User: What chemical problem does this site on LptE, the LPS-assembly lipoprotein of Gammaproteobacteria, pose for a binder?

Expert: Its helices and neighboring strands mix acidic and basic side chains with scattered hydrophobic ones. A binder has to cover the greasy spots while accommodating the charges around them. All structures and binding verdicts here come from computation, with nothing measured.

User: Here is the target: MSLSFQRLARLSFALALCGLLSACGFQLRGNSSATALPESWRSLYLDTGNPNSEFSREVMARFSANGITWVEEREEAAFILQLGPENFSQRNLSLNREARAAEFELTMQTRFAVLQPDNTAVIEPSGASVVKQMENDPRNVVGKAEEIRILKGEMRTELAQQILRRIGFFAANAAAQQAG

And the starting two-helix minibinder: SLEEAYNQAEQQFQQRAQRRQRQRRRLYRQQRRQYGPSGQLERYFKRLYRQDFEQNEREFEQDLREALQRAQ

Folding the sequences together gives this model.
């Protein structure tokens, strides 16, 4: 009798642990993220003055990696992404004893909007920005330029991802309101 | 509001991502000084950046979920 109770308690505890592990296992199937767009939003047209820029190409690549199809004609798209240029700036945060920059703040910004094909705005013009810091080594001028190039690449990816997250959040919210 | 919850999550995410990025740059410079520049070192830190990028995305989703709960 007492041994049967202990076995039942152990089995109940083990089942509870397996249940908890199964509940946490939802991450194993690749989960929807803030960047996932609903099916009705997956056909986009890119409206930009800079279609061949590194930033525009990164945006297109990032969105395609998340299931977006870029169409060649505005009228074929479910929505239109209006995308501004990247604007990169650098400013000093601190100076050393020789009045030379010791730290820089790097900022990359753009603006974007999302329209329907009839030009009705579904996301009004909005700003997006990424900020990074780097420390200056005045004895390594060549390394500084290479570090900035690397950081700009990272900033473009992150800026594109920020835009995708905002669009994904809006699209999911809009779909939920229509379904209710 | 939902927009306010999103902005709060985005701000928290950006602050953590910036701190992580600063720590990674500091570590890179330290190791570069100790062992010298190399392609192997650069590839290792590129892999760390990609891992950090994925972790930052997961943390954003968590921050957003928490912010939405508070907005209710």
């Amino acid at each position: 009798m007492s041994l049967s109770f202990q076995r039942l308690a152990r089995l109940s505890f083990a089942l509870a642990l397996c249940g908890l592990l199964s509940a946490c296992g939802f991450q194993l199937r690749g989960n929807s993220s803030a960047t996932a767009l609903p099916e009705s939003w997956r056909s986009l047209y890119l409206d930009t003055g800079n279609p061949n820029s590194e930033f525009s190409r990164e945006v297109m690549a990032r969105f395609s990696a998340n299931g977006i199809t870029w169409v060649e004609e505005r009228e074929e798209a479910a929505f239109i992404l209006q995308l501004g240029p990247e604007n990169f700036s650098q400013r000093n945060l601190s100076l050393n004893r020789e009045a030379r920059a010791a730290e820089f703040e790097l900022t990359m910004q753009t603006r974007f909007a999302v329209l329907q094909p009839d030009n009705t705005a579904v996301i009004e013009p909005s700003g997006a920005s990424v900020v990074k810091q780097m420390e200056n080594d005045p004895r390594n001028v060549v390394g500084k330029a290479e570090e900035i190039r690397i950081l700009k690449g990272e900033m473009r990816t992150e800026l594109a991802q920020q835009i995708l997250r905002r669009i994904g959040f809006f699209a999911a919210n809009a779909a939920a309101q229509q379904a209710g | 509001s939902l927009e306010e919850a999103y902005n709060q999550a985005e701000q928290q995410f950006q602050q953590r991502a910036q701190r992580r990025q600063r720590q990674r740059r500091r570590l890179y410079r330290q190791q570069r000084r100790q062992y010298g520049p190399s392609g192997q070192l650069e590839r290792y830190f590129k892999r760390l950046y990609r891992q950090d990028f994925e972790q930052n995305e997961r943390e954003f989703e968590q921050d957003l979920r928490e912010a939405l709960q508070r907005a209710q």

What do Leu2Pro and Tyr49Phe do to this binder?

Expert: Leu2 grazes target Phe169 and Asn173, while Tyr49 lies against target Glu154 and hydrogen-bonds to Glu158. The variant ranks better and becomes the reference, the design to beat. Pro2 remains peripheral. Phe49 loses the hydrogen bond but adds target Thr157, so the ring may matter more than its hydroxyl, though neither mutation is tested alone.

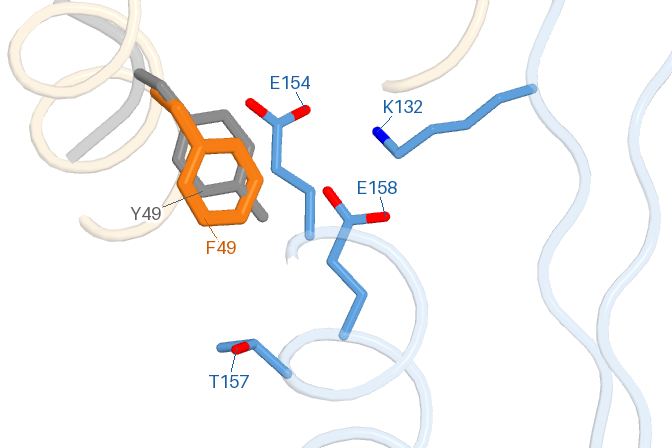
Tyr49Phe near target Glu154, Thr157 and Glu158, with the old side chain gray, the new one orange and target residues blue. These views use one predicted model apiece and draw its polar contacts as dashes; only those that persist from model to model count as bonds in the text.

User: What about Arg32Glu with Leu64Tyr?

Expert: Arg32 brushes target Asn140 and Glu147, and Leu64 rests on target Phe169. This pair is predicted to weaken binding. Tyr64 hardly reaches Phe169, and binder Arg29 loses its salt bridge to target Glu135. Looser packing could be responsible, as could placing an acid near an acidic patch.

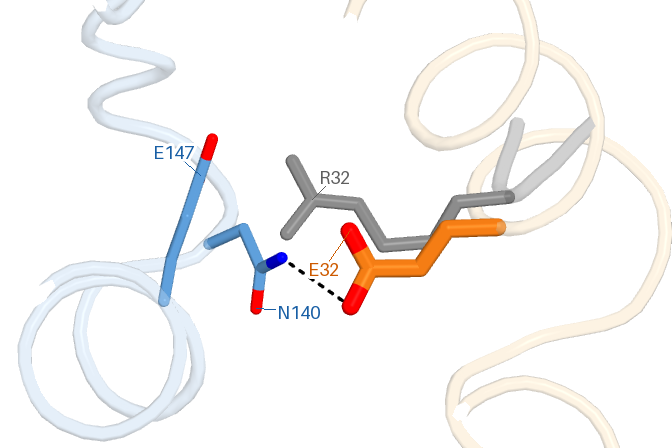
Arg32Glu with target Asn140 and Glu147.

User: And Gln18Ile with Arg32Leu?

Expert: Gln18 just reaches target Val131, and Arg32 has the same light contacts. The variant ranks worse. Ile18 settles against Val131, but Leu32 finds no lasting partner and binder Phe49 slips off target Glu154 and Thr157. The new hydrophobic contact apparently cannot offset the losses.

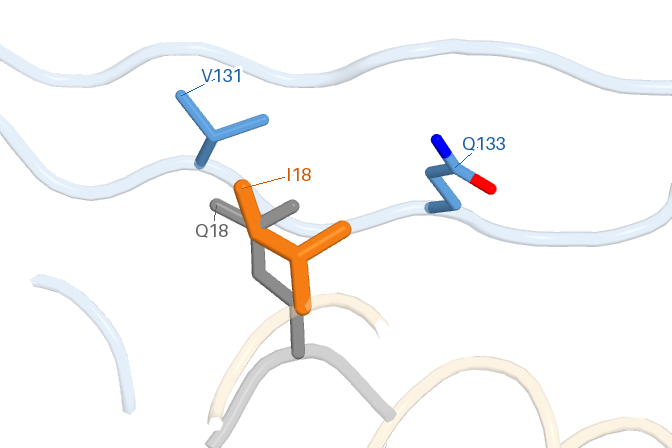
Gln18Ile beside target Val131 and Gln133.

User: How do Tyr6Phe and Arg25Phe fare?

Expert: Tyr6 lies against target Arg165, Arg166 and Phe169, hydrogen-bonding to the Arg166 backbone. Arg25 touches target Leu151 and forms a salt bridge with Glu147. The mutations are predicted to improve binding, and both carry forward. Phe6 keeps the same neighbors without the hydrogen bond, while Phe25 spreads across target Met134, Glu147, Ile150 and Leu151. Covering that largely hydrophobic patch plausibly outweighs the lost salt bridge, although the credit cannot be divided.

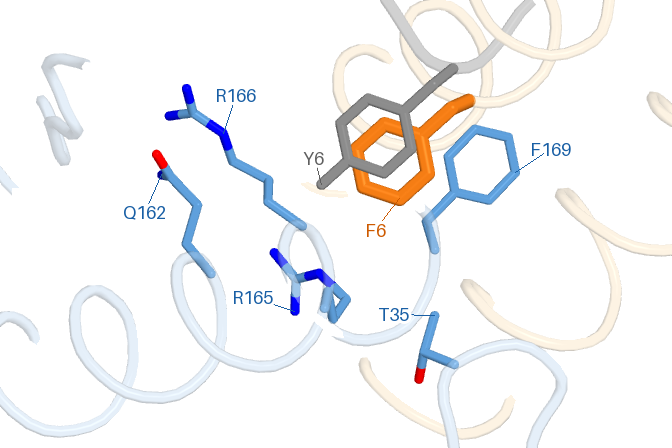
Tyr6Phe among target Arg165, Arg166 and Phe169.

User: What happens with Gln21Arg and Tyr28Phe?

Expert: Gln21 touches target Leu151. Tyr28 leans on target Ile150 and hydrogen-bonds to Glu146. The variant ranks far worse. Arg21 brings a positive charge close to target Lys132, and Phe28 keeps its packing but cannot make the hydrogen bond. Charge repulsion is a likely cost, perhaps compounded by the missing hydroxyl.

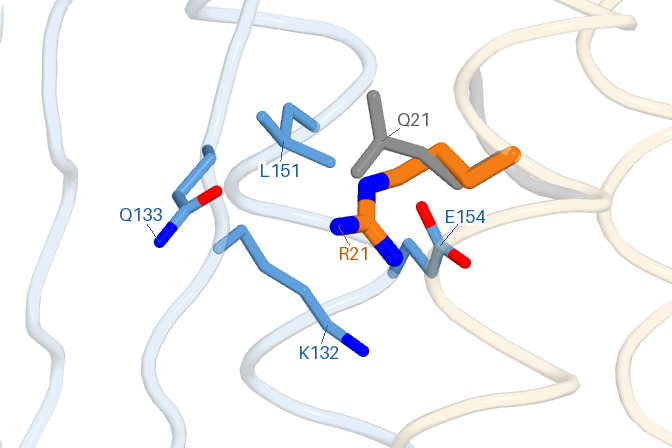
Gln21Arg near target Lys132, Leu151 and Glu154.

User: Suppose the binder takes Phe13Leu and Phe53Leu?

Expert: Phe13 contacts target Glu158 and Arg165, and Phe53 contacts target Arg62, Thr157 and Gln161. Predicted binding is about the same, so the reference stays. Leu13 still meets Arg165, while Leu53 covers Arg62, Thr157 and Glu158. Neither position seems to require a ring.

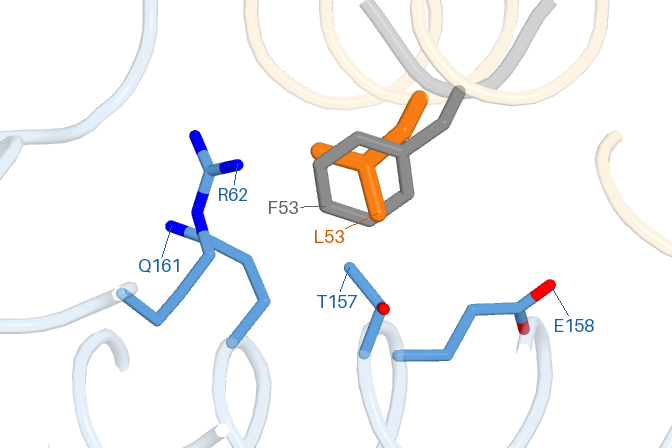
Phe53Leu among target Arg62, Thr157, Glu158 and Gln161.

User: What about Arg32Gln with Glu54Asp?

Expert: In the current reference, Arg32 forms salt bridges with target Glu146 and Glu147, while Glu54 skims target Arg62. The variant ranks level with the reference and is set aside. Gln32 moves against target Val142, and Asp54 has no stable contact. Binder Arg33 gains a salt bridge to target Asp137, which may compensate for those lost.

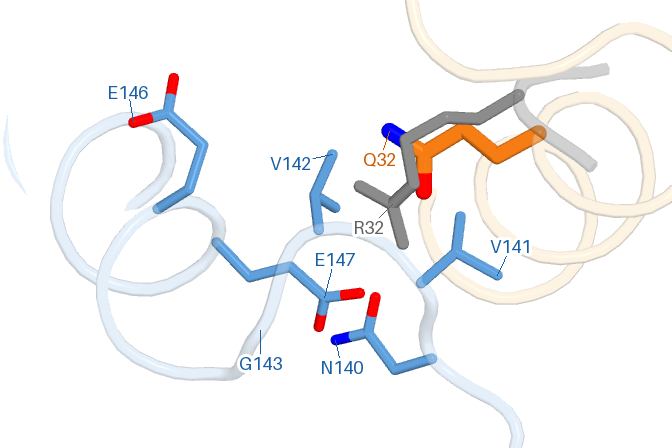
Arg32Gln near target Val142, Glu146 and Glu147.

User: And Arg32Tyr with Glu57Lys?

Expert: Arg32 has those salt bridges, while Glu57 hydrogen-bonds to target Gln161 and pairs with Arg165. This combination is expected to hurt. Tyr32 lies on target Val141 and Val142, and Lys57 hydrogen-bonds to target Asn66 instead. Giving up ionic pairs at both ends of the interface probably costs more than these contacts return.

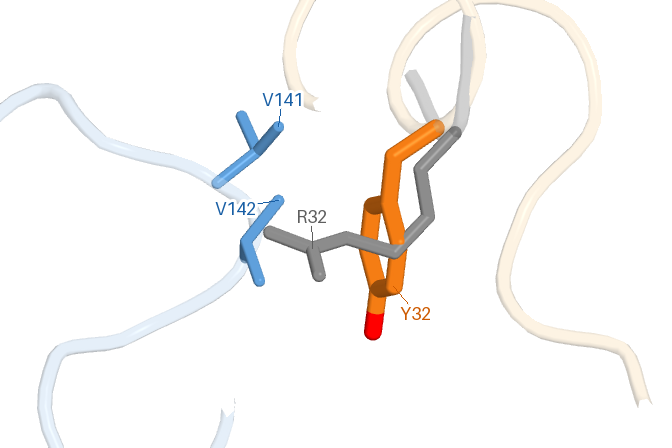
Arg32Tyr by target Val141 and Val142, with the old binder laid onto the new pose.

User: What do Glu57Ile and Phe60Gln do?

Expert: Glu57 engages target Gln161 and Arg165, and Phe60 also rests on Arg165. The prediction is weaker binding. Ile57 still touches Gln161 but makes no polar bonds, and Gln60 stays against Arg165. That arginine loses an acidic partner and an aromatic neighbor together, which may explain the decline.

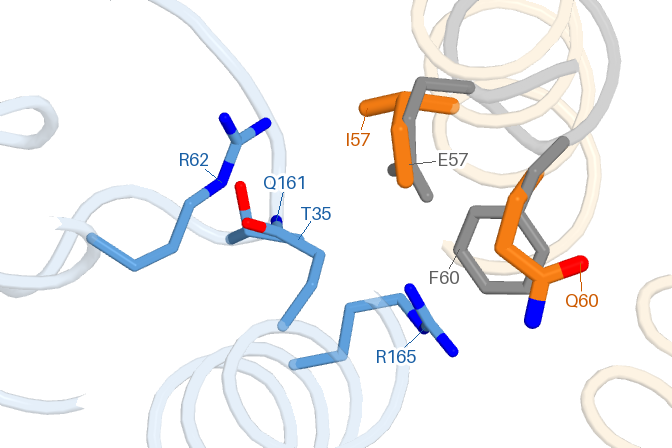
Glu57Ile and Phe60Gln near target Gln161 and Arg165.

User: How about Glu10Tyr with Arg32His?

Expert: Glu10 forms a salt bridge with target Arg165, and Arg32 with target Glu146 and Glu147. The variant ranks worse. Tyr10 hydrogen-bonds to target Glu158, Gln162 and the Ser129 backbone, while His32 only grazes target Val142. The binder shifts, suggesting that the lost salt bridges help position it or that the tyrosine needs room.

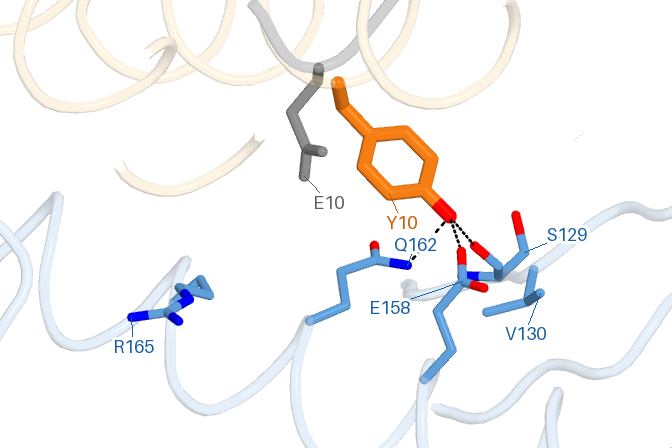
Glu10Tyr among target Ser129, Glu158, Gln162 and Arg165.

User: What comes of Phe13Tyr and Phe45His?

Expert: Phe13 touches target Glu158 and Arg165, whereas Phe45 has no regular partner. These mutations are expected to help, and the variant becomes the reference. Tyr13 keeps only Arg165 and His45 stays unengaged, so their own contacts do not explain the gain. It may be indirect, since binder Arg24 now forms a salt bridge with target Glu154, which binder Phe25 also reaches.

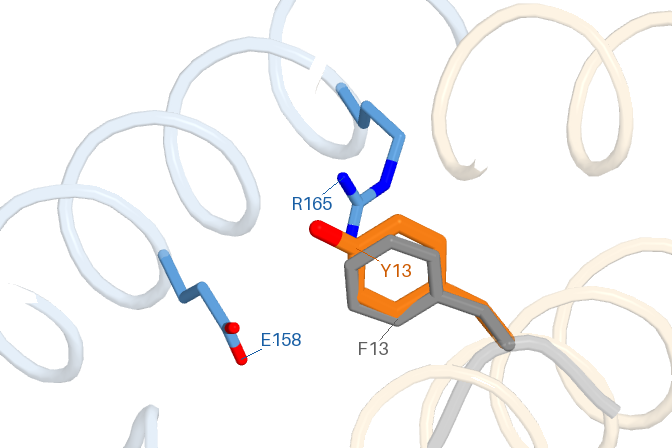
Phe13Tyr beside target Glu158 and Arg165.

User: And Glu57Thr with Leu64Phe?

Expert: Glu57 bonds to target Gln161 and Arg165, and Leu64 sits on target Phe169. Little change in binding is predicted, and the reference stands. Thr57 scarcely meets Gln161, but Phe64 extends to target Ala34 and Thr35 while keeping Phe169. Broader packing may make up for the lost polar bonds.

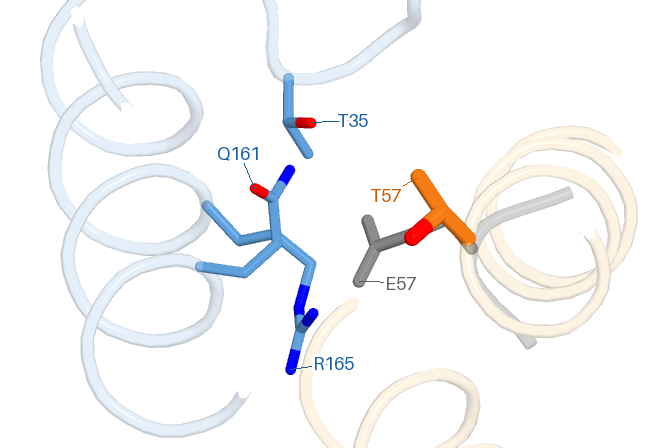
Glu57Thr near target Thr35, Gln161 and Arg165.

User: What about Arg26Glu and Arg32Val?

Expert: Arg26 forms a salt bridge with target Glu135, and Arg32 with target Glu146. The pair is predicted to impair binding. Glu26 has no lasting contact, Val32 turns to target Val141 and Val142, and binder Arg22 and Arg24 lose their salt bridges too. Removing positive charge opposite this acidic surface is the likely problem.

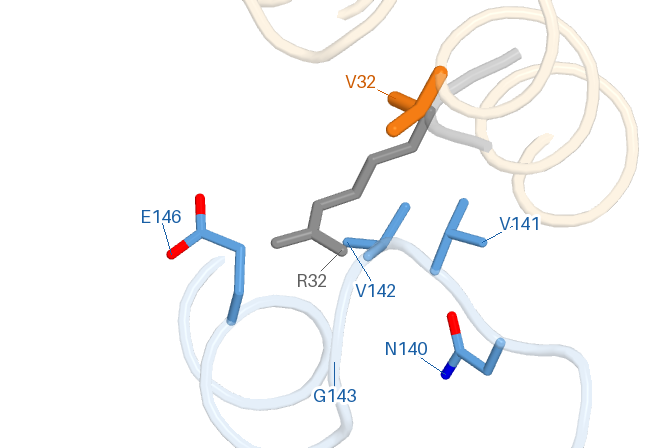
Arg32Val near target Val141, Val142 and Glu146.

User: How do Gln21Met and Phe25Tyr compare?

Expert: Gln21 touches target Leu151, while Phe25 covers target Glu147, Ile150, Leu151 and Glu154. The variant ranks about the same and is not kept. Met21 adds target Lys132, Met134 and Glu154, and Tyr25 hydrogen-bonds to Glu147. Binder Arg24 and Tyr28 lose their polar bonds, possibly cancelling those gains.

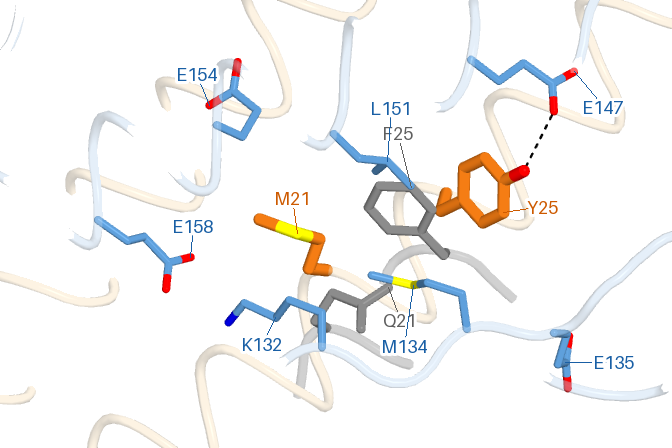
Phe25Tyr and Gln21Met around target Met134, Glu147 and Leu151.

User: And Gln21Glu with Arg24Lys?

Expert: Gln21 rests on target Leu151, and Arg24 pairs with target Glu154. Predicted binding holds steady, leaving the reference in place. Glu21 keeps Leu151 but approaches the like charges of target Glu154 and Glu158, and Lys24 has no steady partner. A new hydrogen bond from binder His45 to Glu154 may soften the cost.

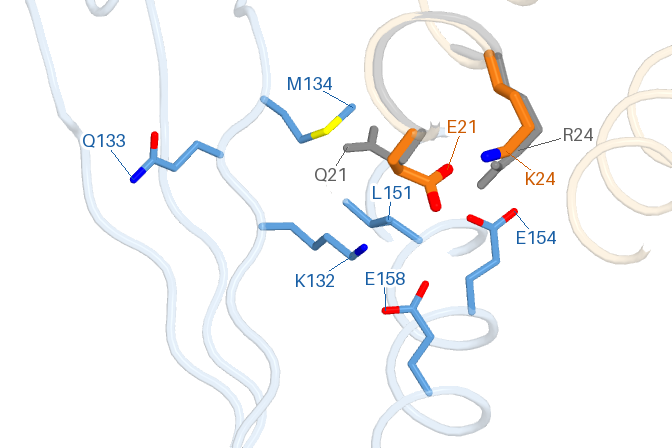
Gln21Glu and Arg24Lys near target Leu151, Glu154 and Glu158.

User: Which design comes out best overall?

Expert: The one carrying Leu2Pro, Tyr6Phe, Phe13Tyr, Arg25Phe, Phe45His and Tyr49Phe. It ranks far better than the start, and its interface is predicted with confidence.

Its sequence is: SPEEAFNQAEQQYQQRAQRRQRQRFRLYRQQRRQYGPSGQLERYHKRLFRQDFEQNEREFEQDLREALQRAQ

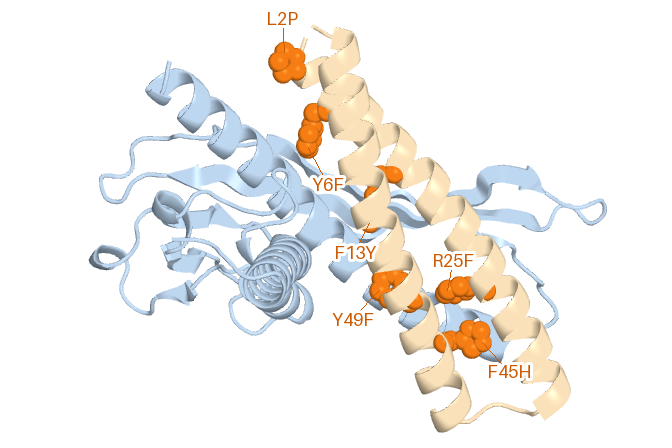
The final complex, with the target pale blue, the binder pale orange and side chains that differ from the start as orange spheres.

User: So what does this target want from a binder?

Expert: The predictions favor hydrophobic contacts flanked by complementary charges, with the caveat that every mutation comes in a pair. Binder position 25 suits an aromatic ring over target Ile150 and Leu151. Phe6 and Leu64 cover target Phe169, while Phe49 and Phe53 lie along the helix bearing target Thr157. Leucine appears tolerable at binder positions 13 and 53, and phenylalanine at 64.

Target Arg165 is best surrounded by the acids Glu10 and Glu57 and the rings of Tyr13 and Phe60, although losing Glu57 can apparently be offset. Binder arginines at 22, 26, 29 and 32 match target Glu103, Glu135, Glu146 and Glu147, with glutamine a tolerated alternative at 32.

The predictions argue against acids or hydrophobic replacements at binder position 32, an acid at 26, lysine at 57 and tyrosine at 10. Above all, they disfavor placing arginine at 21, beside target Lys132, while also removing the hydroxyl of binder Tyr28.